Q: The target is a molluscan protein, lysosomal thioesterase PPT2-A-like isoform X1.

Target sequence: MNYSGELFLKLMEEKPLRPASQLLQSVLILGGAAFFLCNAQAHDFQRPKRLVLIHGILNGPKEFNHLLDFIKQDFPLMNATALDGFNYANSVFPLWEQVDYFSKMLESIMNQTSDSIILLCFSQGGLICRGVLSVLPHNVETFIALSCPLAGQYGDTNYLKYFFPQLLKHDLYKFFYTYKGQTWSFGNYWNDPHHHERYMNYSDYLAVLNNETANPKSGDFKENFLRLKRLVLIGGPDDGVITPWQSSHFGFYDQNEAVLDMTQQTWYKDDSFGLHTLNKRGSLHFCTVPGVKHTHWHRNMTVYEKCIKPWLD

Starting minibinder sequence: KKKIKKKLKKLLKKNKKKFFEFLLKEQLDDYKGVISSNPNSDDYKEAEKKIDEFTDKIMEFLDEFIDVLYD

In silico complex, binder last:
């Protein structure tokens, strides 16, 4: 009990006021104390921030070094952790295996702190983070998806075409939509708009995570994902890898490779994993930065200042 | 199928350094400065190891894909 409460008790003990004046003064004092306590509770809801980062395909936690330098300059006391696991060659392992690993790491962090958690995920890491936020009854306040193929990928893979120039993106479904093809992370979010039936039959990750296919965990995925307070969707037209780049905003190709926006997607209209609900809550935030190539999102000052910094405060 | 795979393995062996530089340019930015500096450093050797492991994964993927493509 603070000094205000102690003073109140002394006033009630020392001398009774005249009957009408005592009642009015007691009502004003009690009303003031109740108002103060309600306001104090409102002010105490600003928790410190804890930043957790998950890297993209073919990389590791060090890809965030430039971004973490920007953050340290503005928030020198920020506790920030780029998670270590499934690095480089191991980043092509099945996404459900990566989700199991990273959800355990995030759960450990949640058990160690009462801080408000910000989860920032880059590229393929954003799909891992969608999985983590769907399987874990988390307390993540803010999910920042930094140029992530959230609606899937249907683009040329430069490192594969380097050695097999005959490789065409429209042939990849022949492998990705097999049981073996789904053991590769890139196959887990391959979304061929010309072979949607094969996608529905074989996609072990994206179709399941979107609740596009029947699964026993569909209600849990939506409930857990809706624990988010904010979802920040970052991307831009000059990315060069995310294809279509609007996948970072939950847009994707129709069967003619014309891009339909988020609200035109079946899983948005059906609210199958809660995206429509988040949007109606005012919880979705879009950020677009032109002129940023895929490997530069986490080292571009404009991206940091416009799209990331406002959410770290 | 077998002829294509042999051609692919020869191409990779012949062009490993170019492929390494291609990966560094856009994918493995963490190691770019290390690769271009002291080749005897532990950081350079670790970067080479990671790129070799990734290259092996690319070859594994293409091997499996070619099996399916020409089945």
């Amino acid at each position: 009990m603070n000094y205000s409460g102690e003073l109140f008790l002394k006033l009630m003990e020392e001398k009774p006021l005249r009957p009408a004046s005592q009642l009015l003064q007691s009502v004003l004092i009690l009303g003031g104390a109740a108002f103060f306590l309600c306001n104090a509770q409102a002010h105490d809801f600003q928790r410190p921030k804890r930043l957790v980062l998950i890297h993209g395909i073919l990389n590791g936690p060090k890809e965030f070094n430039h971004l973490l330098d920007f953050i340290k300059q503005d928030f020198p006391l920020m506790n920030a952790t780029a998670l270590d696991g499934f690095n480089y060659a191991n980043s092509v392992f099945p996404l459900w295996e990566q989700v199991d690993y990273f959800s355990k790491m995030l759960e450990s962090i949640m058990n160690q702190t009462s801080d408000s958690i910000i989860l920032l995920c880059f590229s393929q890491g954003g799909l891992i983070c969608r999985g983590v936020l769907s399987v874990l009854p988390h307390n993540v306040e803010t999910f920042i998806a930094l140029s992530c193929p959230l609606a899937g990928q249907y683009g040329d893979t430069n490192y594969l075409k380097y050695f097999f120039p005959q490789l065409l993106k429209h042939d990849l479904y022949k492998f990705f939509y097999t049981y073996k093809g789904q053991t590769w992370s890139f196959g887990n979010y391959w979304n061929d708009p010309h072979h949607h039936e094969r996608y529905m039959n074989y996609s072990d990750y994206l179709a399941v995570l979107n609740n596009e296919t029947a699964n026993p965990k569909s209600g849990d995925f939506k409930e857990n994902f809706l624990r988010l307070k904010r979802l920040v969707l970052i991307g831009g037209p000059d990315d060069g890898v995310i294809t279509p780049w609007q996948s970072s905003h939950f847009g994707f190709y129709d069967q003619n490779e014309a891009v339909l926006d988020m609200t035109q997607q079946t899983w948005y209209k059906d609210d199958s994993f809660g995206l429509h609900t988040l949007n109606k809550r005012g919880s979705l935030h879009f950020c677009t930065v032109p002129g940023v190539k895929h490997t530069h999102w986490h080292r571009n000052m404009t991206v940091y200042e416009k799209c990331i910094k406002p959410w770290l405060d | 199928k077998k002829k294509i795979k042999k051609k692919l393995k020869k191409l990779l062996k012949k062009n490993k350094k170019k492929f390494f530089e291609f990966l560094l340019k856009e994918q493995l930015d963490d190691y770019k400065g290390v690769i271009s500096s002291n080749p005897n450093s532990d950081d350079y050797k670790e970067a080479e190891k990671k790129i070799d492991e990734f290259t092996d994964k690319i070859m594994e993927f293409l091997d499996e894909f070619i099996d399916v493509l020409y089945d």

A: All structures and outcomes discussed here are computed predictions, not experimental measurements.

Q: What do the binder mutations Glu26His and Asp30Ala do?

A: In the first helix, Glu26 grazes target Thr295, while Asp30 lies against target Lys62 and Glu63, hydrogen-bonding to the latter's backbone. Predicted binding is much stronger, and this candidate becomes the working design. The binder shifts, bringing Ala30 against Thr295 and its Leu12 and Asn15 against target Phe164; His26 has no steady partner. Removing a negative charge beside Glu63 may help, but neither mutation is tested alone.

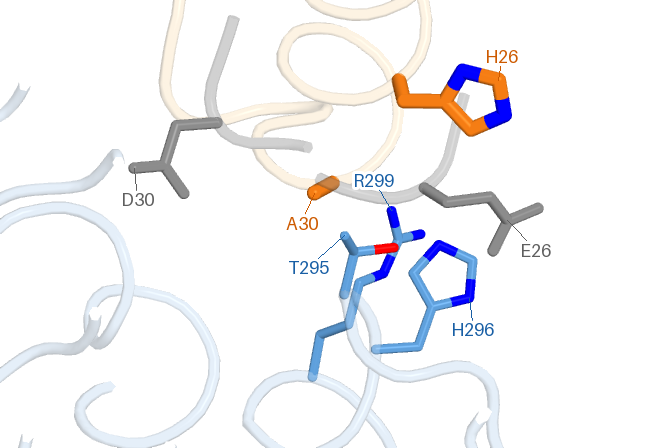
Glu26His and Asp30Ala near target Thr295, His296 and Arg299, with the old binder overlaid on the new pose (old side chains gray, new orange, target blue). These views use one predicted model apiece and draw its polar contacts as dashes; only those that persist from model to model count as bonds in the text.

Q: What about Phe19Val with Glu64Phe?

A: Binder Phe19 touches target Leu160, Phe163 and Phe164. In the second helix, Glu64 touches target Phe175, forms a salt bridge with Lys180 and hydrogen-bonds to Trp184. Predicted affinity decreases sharply, and no reliable binding arrangement emerges. Losing either the aromatic ring or the polar bonds could be responsible.

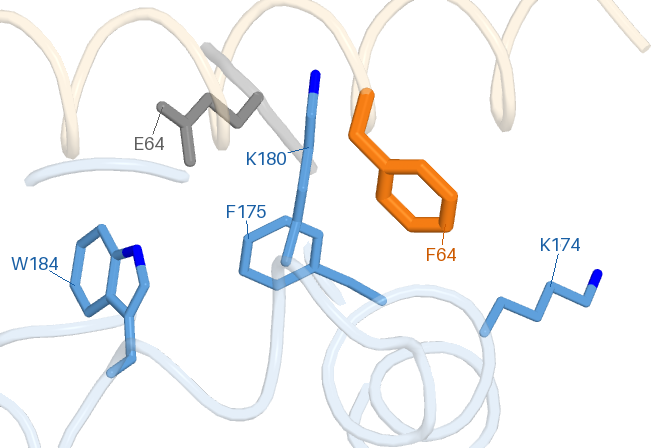
Glu64Phe beside target Lys174, Phe175, Lys180 and Trp184.

Q: And Phe19Val with Asp29His?

A: Binder Phe19 occupies that same hydrophobic patch; Asp29 hydrogen-bonds to target His296 and, through its backbone, Arg299. Predicted binding is much weaker. Val19 reaches only Phe163, and His29 keeps only the backbone bond. Valine is probably too short, though both mutations may contribute.

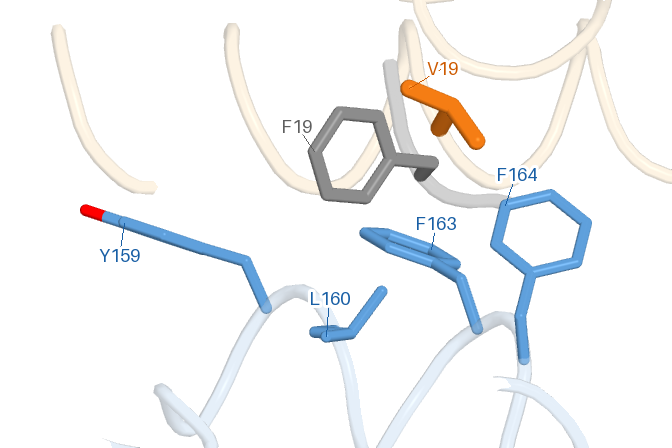
Phe19Val beside target Tyr159, Leu160, Phe163 and Phe164.

Q: How does Asp29Tyr with Phe54Leu fare?

A: Binder Asp29 makes those hydrogen bonds, while Phe54, in the second helix, nestles among target Ile57, Leu58, Tyr88, Ala89 and Val92. There is a large decrease in predicted affinity. Tyr29 finds no lasting contact and Leu54 retains only Leu58, suggesting a cost from lost bonds, an underfilled pocket or both.

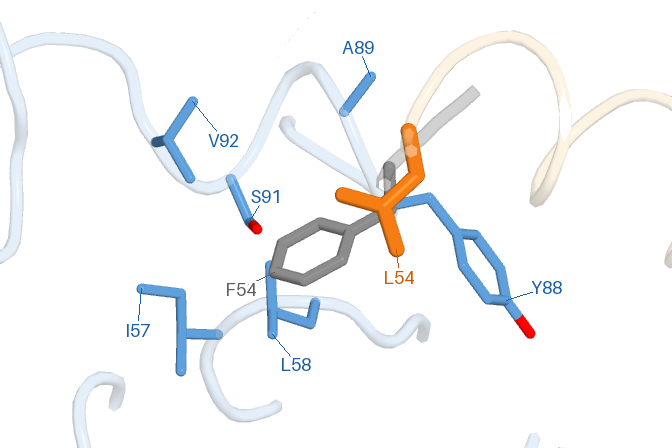
Phe54Leu among target Ile57, Leu58, Tyr88, Ala89 and Val92.

Q: What happens with Leu11Tyr and Asp43Tyr?

A: Binder Leu11 only brushes target Phe164 and Gln166, and Asp43 skims target Lys62. Predicted binding is far weaker, with no dependable placement of the binder. Such light contacts do not explain the result.

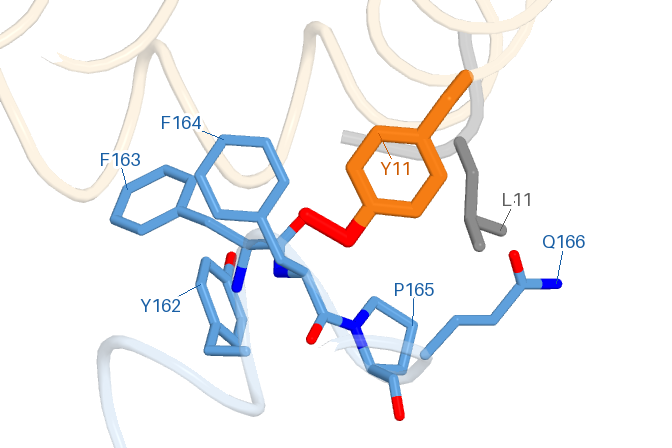
Leu11Tyr near target Phe163, Phe164 and Gln166.

Q: What does Phe61Leu do?

A: Phe61, in the binder's second helix, sits among target Phe175, Phe176, Trp184 and Phe186. Predicted affinity decreases greatly, leaving the binder's position uncertain. Leucine is still hydrophobic, so this aromatic cluster probably favors a larger, flat ring.

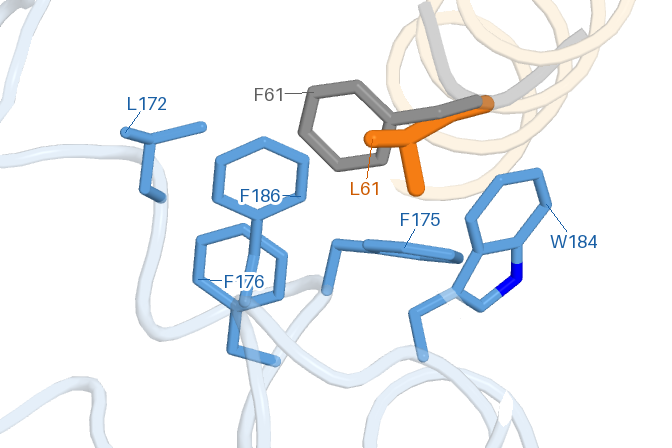
Phe61Leu among target Leu172, Phe175, Phe176, Trp184 and Phe186.

Q: And Leu11Ser together with Phe19Tyr?

A: Binder Leu11 grazes target Phe164 and Gln166, while Phe19 rests against target Leu160, Phe163 and Phe164. The pair gives much weaker predicted binding and no convincing complex. Tyrosine's hydroxyl may be costly to bury in this nonpolar patch, but this candidate does not isolate it.

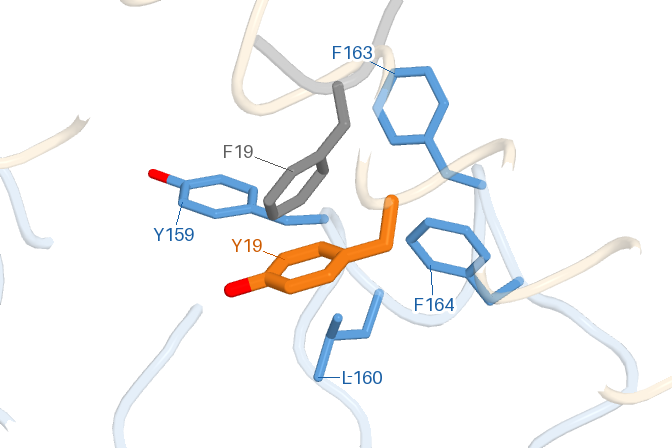
Phe19Tyr overlaid on the earlier pose, beside target Tyr159, Leu160, Phe163 and Phe164.

Q: What about Asn15Val?

A: In the binder's first helix, Asn15 hydrogen-bonds to the backbone of target Phe163 and touches Phe164. Predicted affinity decreases steeply, and the binder cannot be placed with confidence. A likely reason is that valine's side chain cannot form that bond; it also suits helices poorly.

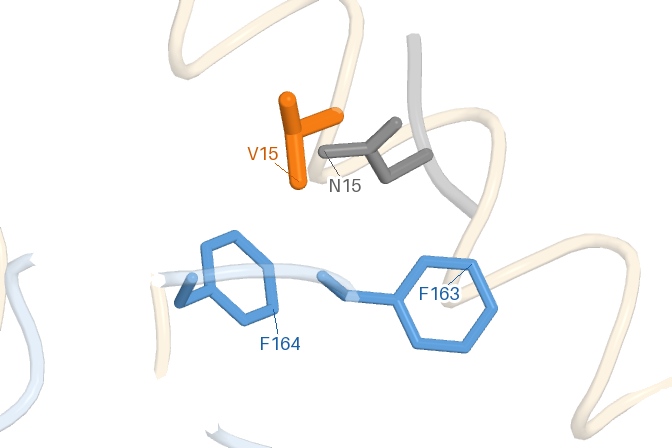
Asn15Val beside target Phe163 and Phe164.

Q: How does Phe19Leu compare with the working design?

A: The binder's ring spans target Leu160, Phe163 and Phe164. With leucine, predicted binding is weaker. Leu19 holds no steady contact, and binder Asn15 loses its contact with Phe164. Hydrophobicity alone seems insufficient without phenylalanine's reach.

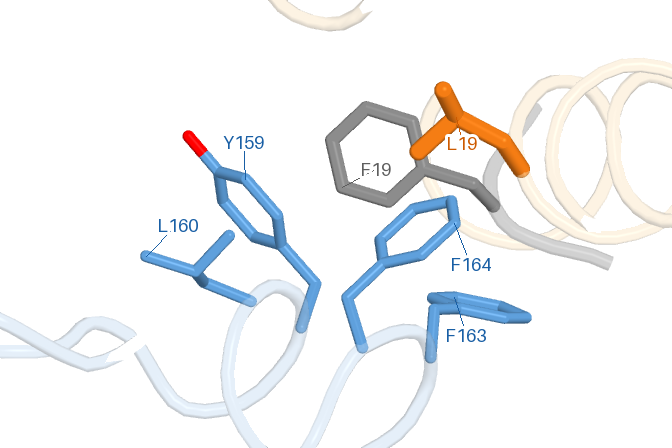
Phe19Leu beside target Tyr159, Leu160, Phe163 and Phe164.

Q: What happens with Ala47Phe?

A: Ala47, in the binder's second helix, has no consistent target partner. Predicted affinity increases, and the mutation joins the working design. Phe47 reaches target Tyr88, while binder Ile51 and Phe54 let go of that residue. The new pairing of aromatic rings plausibly outweighs those losses.

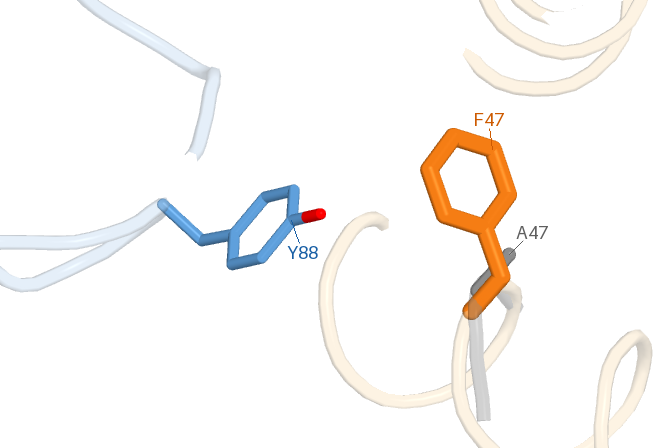
Ala47Phe beside target Tyr88.

Q: And Gln27Leu with Leu62Glu?

A: Binder Gln27 touches target Leu58 and hydrogen-bonds to Asn59; on the second helix, Leu62 meets target Phe164 and Leu167. Predicted binding is far weaker, without a trustworthy pose. Removing a hydrogen bond and putting a charge against nonpolar residues are both plausible causes.

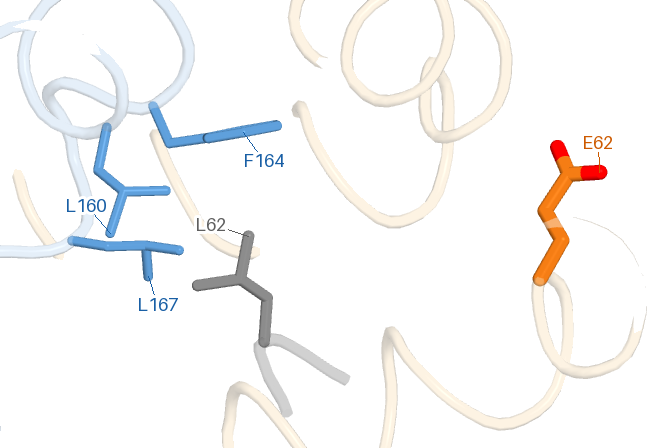
Leu62Glu overlaid on the earlier pose, near target Leu160, Phe164 and Leu167.

Q: What does Leu11Ser do alone?

A: Binder Leu11 now rests against target Phe164. Predicted affinity is essentially unchanged, and the working design keeps leucine. Ser11 only skims Phe164, so this contact seems dispensable. That casts suspicion on Phe19Tyr in the earlier pair, although the working design has since changed.

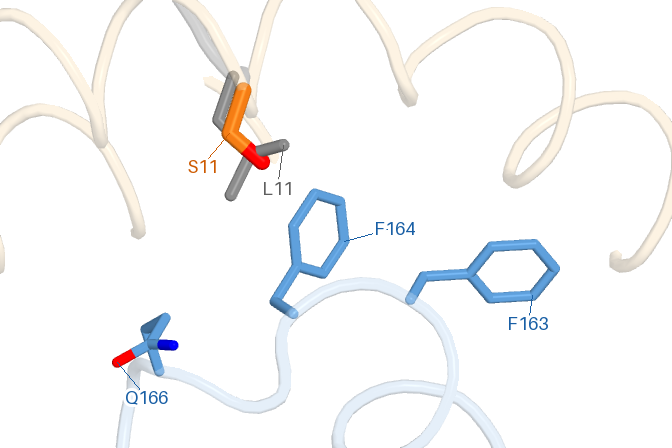
Leu11Ser near target Phe163, Phe164 and Gln166.

Q: How about Val34Leu?

A: Val34, in the binder's loop, touches target Asn65 and His66. This mutation decreases predicted affinity. Leu34 keeps both partners, but binder Asn15 loses its hold on target Phe163 and Phe164. The longer side chain may nudge the binder, disturbing distant contacts.

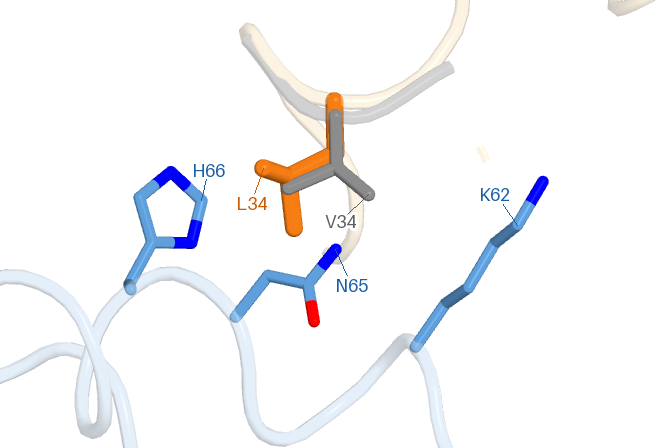
Val34Leu near target Lys62, Asn65 and His66.

Q: What follows from Tyr31Leu?

A: Tyr31, ending the binder's first helix, hydrogen-bonds to target Asn59 and lies along Lys62 and Glu63. Predicted binding becomes much weaker. Leu31 merely brushes target Lys62 and Tyr88, and binder Gln27 also loses its bond to Asn59. This polar surface probably suits tyrosine's combination of ring and hydroxyl.

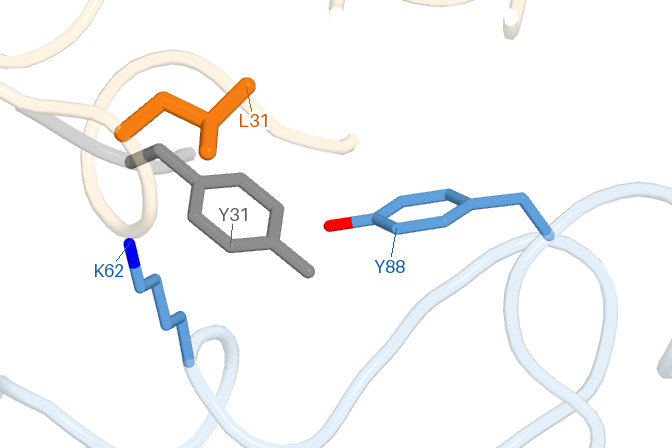
Tyr31Leu near target Lys62 and Tyr88, with the old binder overlaid on the new pose.

Q: And Leu11Phe?

A: Binder Leu11 contacts target Phe164. Predicted binding stays about the same, so leucine remains. Phe11 touches Phe164 and adds target Gln166, while binder Asn15 loses its hydrogen bond. These changes may offset each other, or that bond alone may not explain the Asn15Val result.

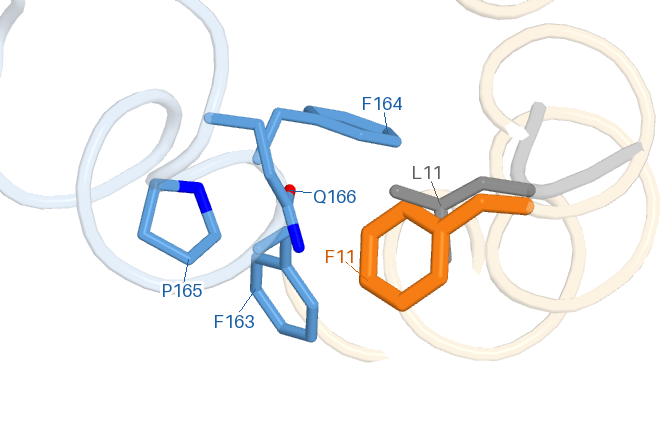
Leu11Phe near target Phe163, Phe164, Pro165 and Gln166.

Q: Which candidate ranks best overall?

A: The one carrying Glu26His, Asp30Ala and Ala47Phe, whose predicted binding is much stronger than the starting design's. In this complex, binder His26 also hydrogen-bonds to target Tyr159.

Final sequence: KKKIKKKLKKLLKKNKKKFFEFLLKHQLDAYKGVISSNPNSDDYKEFEKKIDEFTDKIMEFLDEFIDVLYD

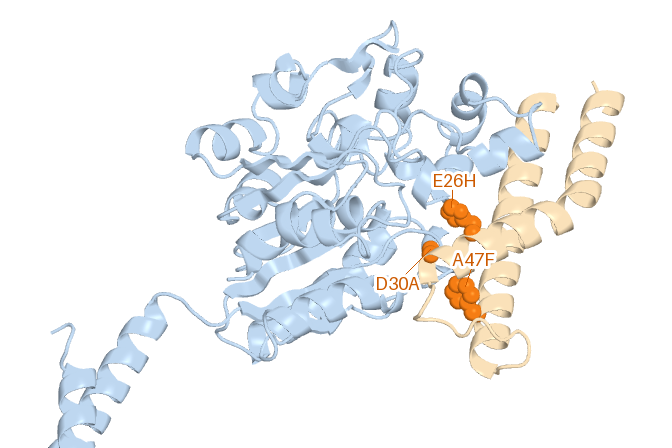
The final complex, with the target pale blue, the binder pale orange and the mutated side chains as orange spheres.

Q: What does this target want from a binder?

A: The predictions favor phenylalanine at binder position 19 against target Leu160, Phe163 and Phe164, at 61 in the target's aromatic cluster around Trp184, and at 47 against target Tyr88. They also favor hydrogen-bonding side chains at binder Asn15 and Tyr31, a compact Val34, and His26 with Ala30 in place of the acidic pair. Keeping binder Gln27, Asp29, Phe54, Leu62 and Glu64 looks prudent, though that evidence comes from paired mutations. Position 11 accepts serine or phenylalanine without a clear gain.

They argue against shrinking the aromatic anchors, lengthening the loop's Val34 to leucine and, more tentatively, placing hydroxyls or charges against the hydrophobic patch around target Phe164.